# Fitting a minibinder to an ABM domain

How can a small helical protein grip a surface of short hydrophobic side chains, exposed backbone and scattered arginines? It has to cover the greasy patches while giving partners to any polar groups it buries. The target here is an ABM domain-containing protein from Burkholderiales. All structures and binding effects below are computed predictions, not measurements.

Target sequence: MRVRSLLSLRVHPGQREAAAQAFARRRVLEECAEAIPGFLGGELMLSQDDPDLMYVSALWDGEASYRQWLASPVRAAQGPHLAIFLAQAPSSTLLEMAHSCNAPP

Starting binder: DEKEKLKEKFFYLKKKIEKLKKEKGKMNSTLSSYLNYMEYEIEYNLNYEYIKKLLYKLYKLYKEAKK

Co-folded model of the target and the binder:
């Protein structure tokens, strides 16, 4: 059963652009895709309402693939590069897909 | 079991860091950021060898800030 993880990140004031660049340059999502076969895609998203908030969304073919990522040495190697931006402890949740609708072309 | 021991070590170190913040009236930015990172990682990370490395890094940052 497909699941979506949503990670909320509050960064130090004025540092969100640098944090987003560090995330992209470290190839966080790309390395996840390379390491975890059940990773289906993800996004880094910047809050329109709060200049210090950003989110990471990722889609997985099941909870087992997400847990494989949580145990991955690839993930562990990335973390220190992003830790310095965190103004508070991140929060995350794992979500079951209950309904979806694609917009017509 | 091992995770519980690591969590106990982290909470002990966290209390020391919080005490240091009160004594100095502010907290070193790097130490604060790593404390935030560790609070998340101690709950979610499944690589226990990495958690041990993070605890040691946090301890070193605390010792430096204490000087």

Every mutation is in the binder, and each variant is compared with its parent, the best design so far.

## The rim and the strand face

Problem: Binder Ser29 has no steady contact, and Asn47 rests on target Ala71. Does the S29E, N47R variant bind less or more avidly than the parent?

Solution: About equally avidly, by prediction, so the parent stays. Glu29 reaches target His12 and Arg47 adds target Pro73, but hydrogen bonds lost at binder Tyr40 and Leu46 may offset this.

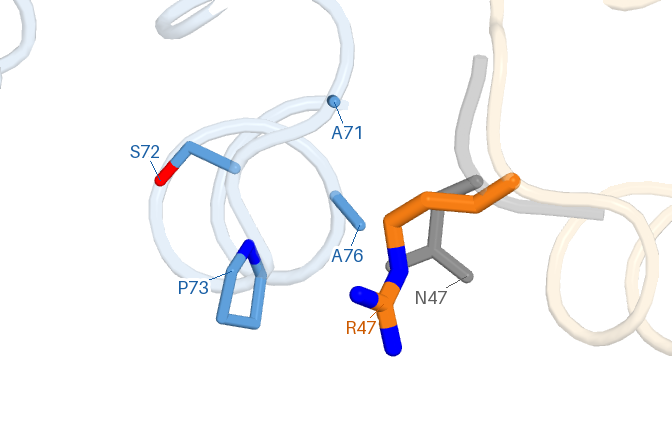
N47R beside target Ala71 and Pro73, with the old side chain gray, the new one orange and target residues blue. Each close-up shows one of several predicted models, with close polar atoms joined by dashes; the discussion ignores those that don't recur across predictions.

Problem: Binder Tyr34 touches target Ala83. Leu46 lies against target Arg67, Leu70 and Ala71, sharing a backbone hydrogen bond with Leu70. Would Y34F with L46F lose grip?

Solution: Yes, the predicted grip loosens. No reliable pose emerges, so contacts cannot explain why.

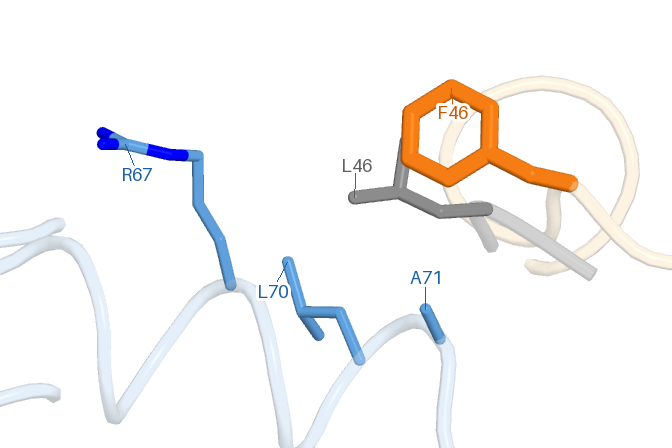
L46F with target Arg67, Leu70 and Ala71.

Problem: Binder Tyr40 covers target Leu7, Pro90 and Ser92, hydrogen-bonding to the serine. Will the target be bound less tightly after Y40R?

Solution: No, about equally tightly in the model, and the parent stays. In a different pose, Arg40 hydrogen-bonds to target Tyr66 and Ser92 and touches Leu70. Repulsion from nearby target Arg75 may cancel any gain.

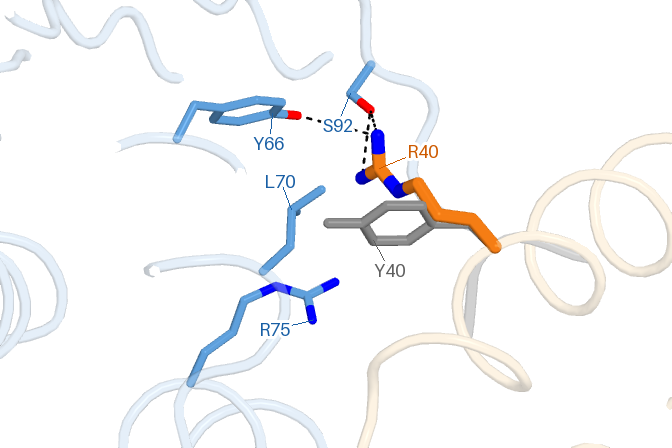
Y40R among target Tyr66, Leu70, Arg75 and Ser92, with the old binder laid onto the new pose.

Problem: S29I replaces the unengaged serine, and Y40F removes the hydroxyl that bonds to target Ser92. Good idea or bad idea?

Solution: Good idea: predicted affinity rises, and this becomes the parent. Ile29 meets target His12, Phe40 adds target Ser91 to its contacts, and binder Tyr44 now bonds to the backbone of target Ser92. Better nonpolar coverage may help, though neither mutation can claim sole credit.

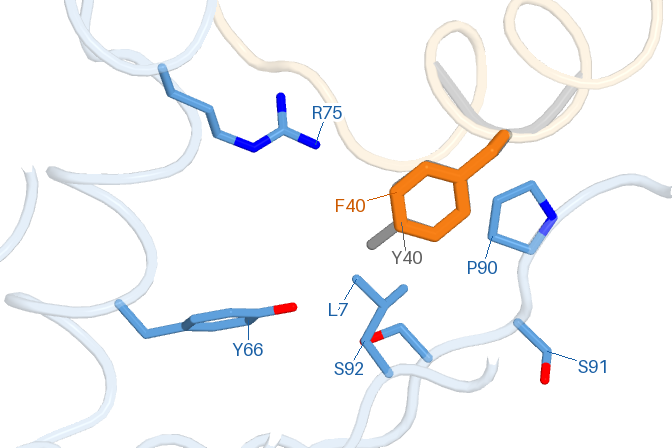
Y40F with target Leu7, Pro90, Ser91 and Ser92.

Problem: Binder Asn36 hydrogen-bonds to the backbone of target Leu86 and Ala87, while Phe40 spans target Leu7 and Pro90 through Ser92. Your call on N36Y with F40M: keep, cut or indifferent?

Solution: Cut; modelled binding worsens. Tyr36 lies along the target loop without those bonds, and Met40 touches only target Pro90. Either loss could be responsible.

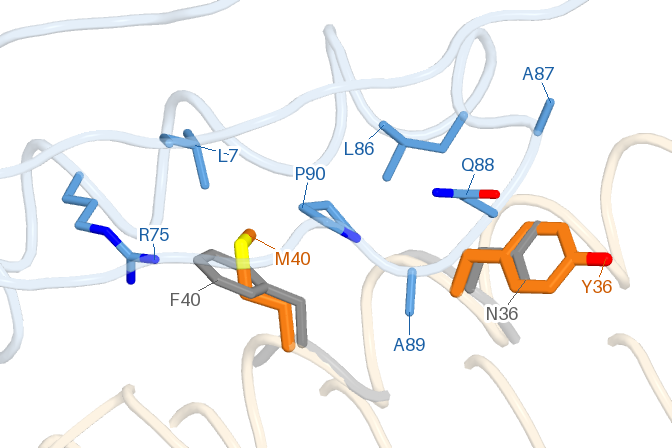
N36Y and F40M near target Leu7 and the Leu86 to Pro90 loop.

## The target's helices and adjoining loop

Problem: Binder Tyr12 has no steady contact. Tyr50 touches target Ala76 and Pro80 and bonds to the Ala76 backbone. Does the Y12E, Y50H variant bind less or more avidly?

Solution: More avidly, by prediction, making it the new parent. His50 keeps both interactions with target Ala76, while binder Tyr37 takes over target Pro80. Glu12 stays off the interface, and the contacts do not clearly explain the gain.

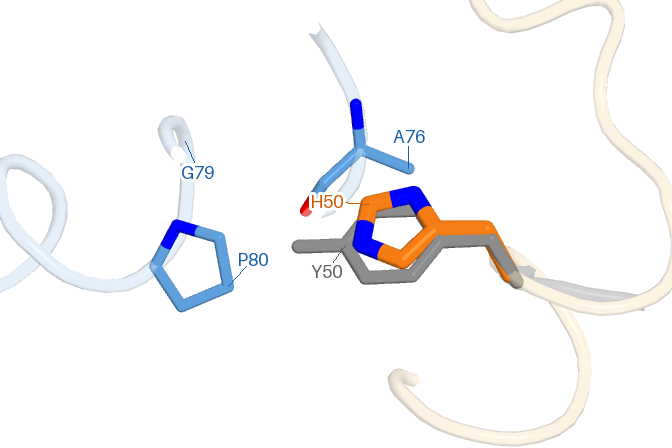
Y50H with target Ala76, Gly79 and Pro80.

Problem: Binder Asn36 bonds to the backbone of target Leu86 and Ala87, and Asn47 now bonds to that of target Ala71. Would N36K with N47T lose grip?

Solution: Yes, the predicted grip loosens greatly, with no trustworthy pose. Removing two amides that pair with backbone is a plausible cause.

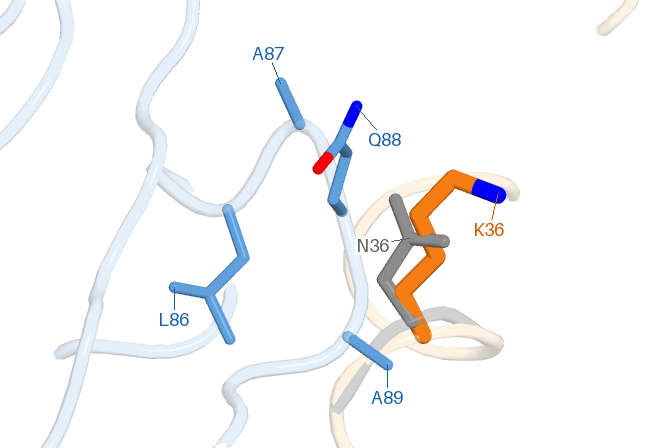
N36K beside target Leu86, Ala87 and Gln88.

Problem: Binder Tyr37 covers target Gly79, Pro80, Ala83 and Leu86, and Phe40 covers the patch around target Pro90. Will binding be less tight after Y37L with F40G?

Solution: Yes, far less tight in the prediction, and the pose is uncertain. Losing both rings probably strips away much of the buried surface, and glycine may also weaken the helix.

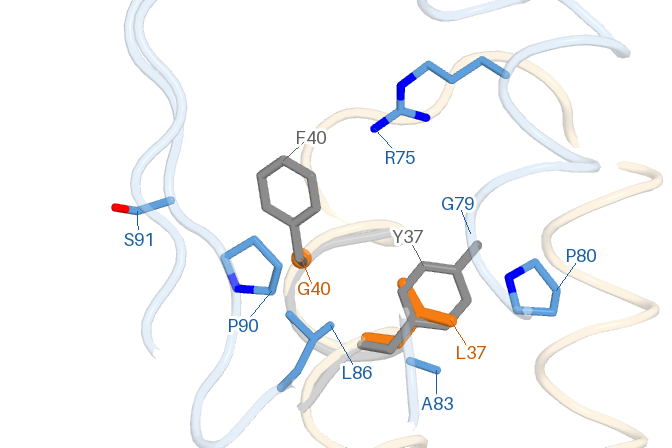
Y37L and F40G with target Gly79, Pro80, Ala83, Leu86 and Pro90.

## Along the binder's second helix and loop

Problem: Binder Ser33 hydrogen-bonds to target His12 and the Ile84 backbone, and Tyr44 to the target Ser92 backbone. S33T with Y44H: good idea or bad idea?

Solution: Bad idea; computed binding drops. Thr33 keeps the bond to target His12, but His44 only grazes the target. Both backbone bonds disappear, which may explain the decline.

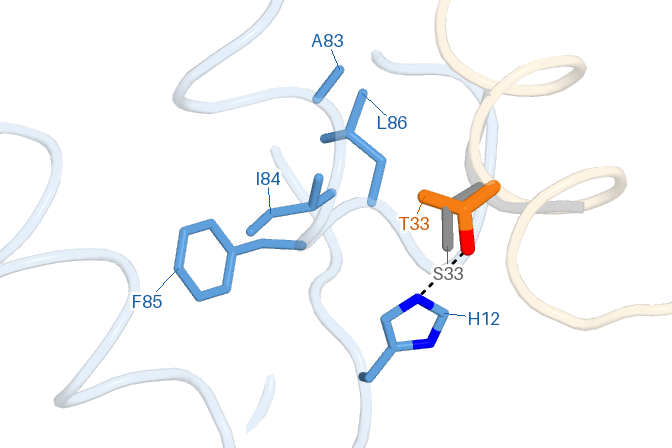
S33T with target His12, Ile84 and Leu86.

Problem: Binder Ile29 touches target His12, and Leu46 nestles against target Arg67, Leu70 and Ala71. I29L with L46I: keep, cut or indifferent?

Solution: Cut; predicted binding worsens. Leu29 still meets target His12, but Ile46 retains only target Ala71 and loses the backbone bond. Branching nearer the main chain may fit this spot poorly.

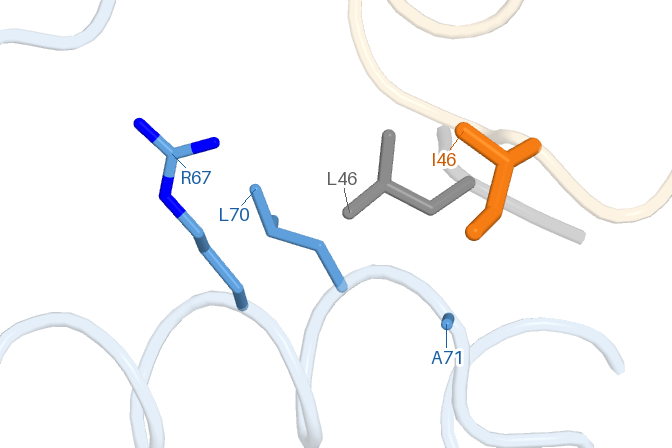
L46I with target Arg67, Leu70 and Ala71.

Problem: Binder Asn36 bonds to the backbone of target Leu86 and Ala87, while Asn45 just brushes target Leu70 and Arg75. Does the N36D, N45F variant bind less or more avidly?

Solution: Less avidly, by prediction. Asp36 bonds to the target Gln88 backbone instead, Phe45 finds no steady partner, and binder Tyr44 leaves target Ser92. Aspartate cannot donate hydrogen bonds as asparagine does, which may contribute.

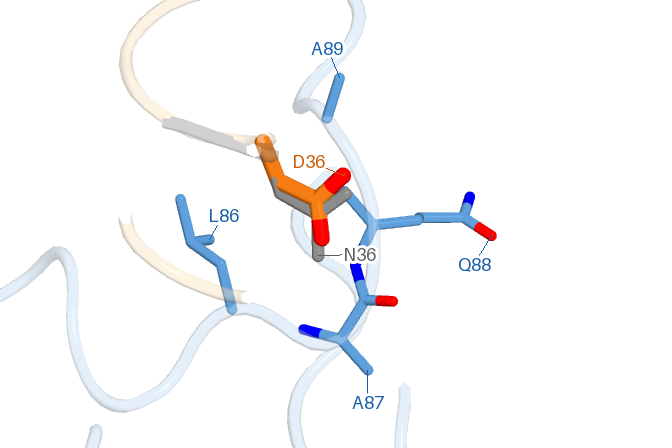
N36D with target Leu86, Ala87, Gln88 and Ala89.

Problem: Binder Ser33 bonds to target His12 and Ile84, and Phe40 contacts target Leu7 and Pro90 through Ser92. Would S33N with F40Y lose grip?

Solution: Yes, the modelled grip loosens. Asn33 preserves both bonds, yet three neighboring binder residues lose contacts, and Tyr40 misses target Ser91 and Ser92. Extra bulk at either site may shift the helix.

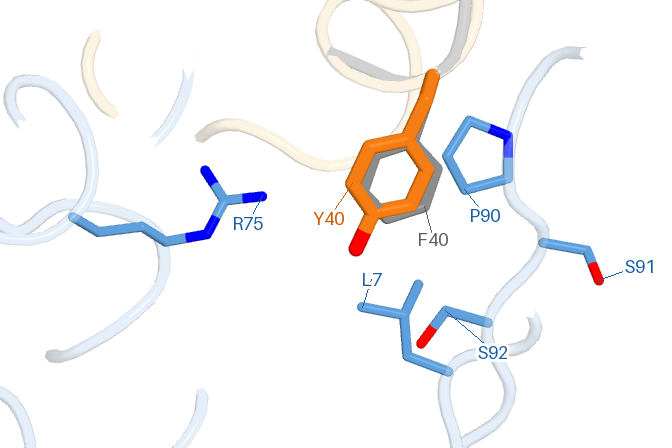
F40Y with target Leu7, Pro90, Ser91 and Ser92.

Problem: Binder Asn45, in the loop, makes only glancing contact with target Leu70 and Arg75. Will the target be bound less tightly after N45S?

Solution: No, it is predicted to be bound far more tightly, and this becomes the parent. Ser45 touches just as lightly, and binder His50 even loses its hydrogen bond. The contacts offer no explanation; serine may suit the loop's shape.

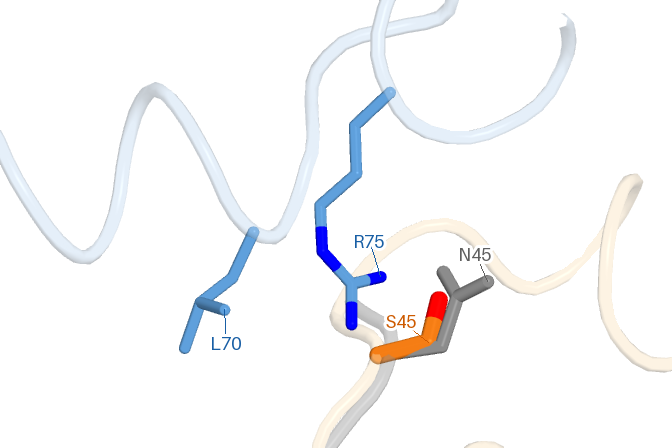
N45S near target Leu70 and Arg75.

Problem: Binder Ser33 bonds to target His12 and Ile84, and Leu46 sits against target Arg67, Leu70 and Ala71. S33I with L46D: good idea or bad idea?

Solution: Bad idea; predicted binding drops sharply. Asp46 forms a salt bridge with target Arg67, but Ile33 makes no hydrogen bonds. The new charge pair seemingly cannot pay for that loss and for placing a carboxylate against nonpolar side chains.

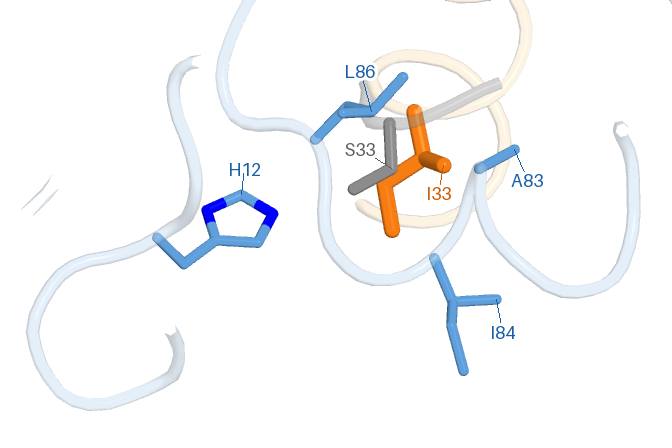
S33I with target His12, Ala83 and Ile84.

Problem: S33L alone replaces the hydroxyl that bridges target His12 and the Ile84 backbone. Keep, cut or indifferent?

Solution: Cut; computed binding is much worse. Leu33 touches target Ile84 but forms neither bond, and binder Ile29, Tyr34 and Asn36 each lose an interaction. This single mutation suggests that the site needs a small polar group.

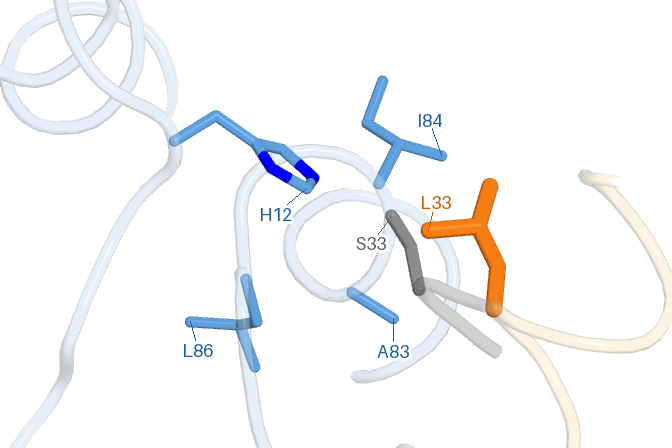
S33L with target His12, Ala83 and Ile84.

Problem: Binder Glu41 forms a salt bridge with target Arg75, and Tyr44 rests on target Ser92, bonding to its backbone. Does the E41I, Y44R variant bind less or more avidly?

Solution: Far less avidly, by prediction. Ile41 hardly reaches target Arg75, and although Arg44 hydrogen-bonds to target Ser92, binder Phe40 loses both serine contacts. The broken salt bridge and reduced packing may both matter.

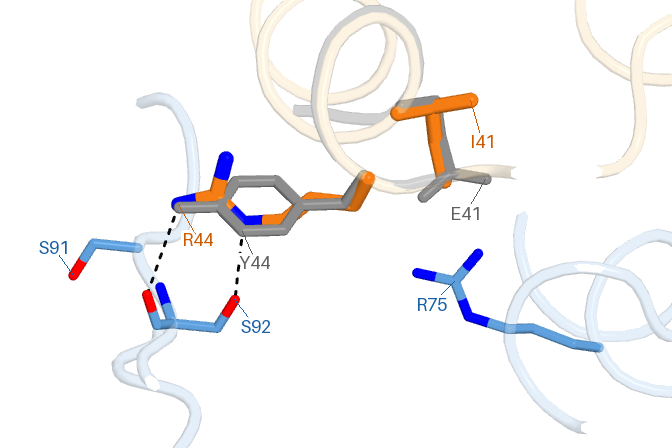
E41I and Y44R with target Arg75, Ser91 and Ser92.

## The whole interface

The best design carries Y12E, S29I, Y40F, N45S and Y50H, and is predicted to bind far better than the starting binder.

Final binder: DEKEKLKEKFFELKKKIEKLKKEKGKMNITLSSYLNYMEFEIEYSLNYEHIKKLLYKLYKLYKEAKK

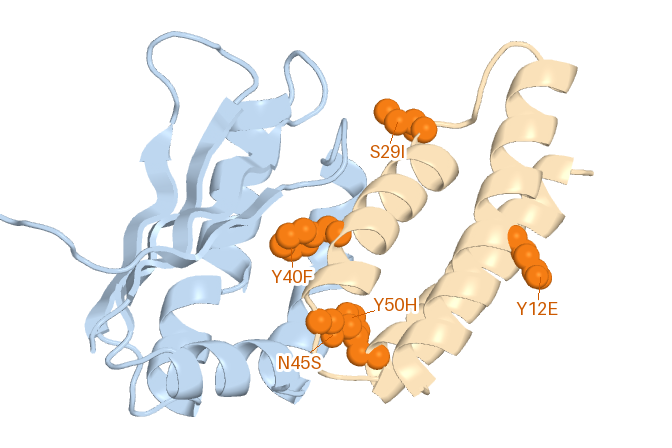
The final complex, with the target pale blue, the binder pale orange and the changed side chains as orange spheres.

The predictions favor aromatic rings at binder positions 37, 40 and 44: tyrosine over target Gly79, Pro80 and Ala83, phenylalanine over target Leu7 and Pro90, and tyrosine at target Ser92. They pair these with compact polar groups: Ser33 between target His12 and Ile84, and Asn36 and Asn47 against exposed backbone. They also favor Glu41 opposite target Arg75, Leu46 against target Leu70, and serine at position 45.

The clearest thing to avoid is a bulky hydrophobic residue at 33. Variants that give up the backbone bonds at 36, the leucine at 46 or the salt bridge at 41 also fare worse in the models, though that evidence comes from paired mutations.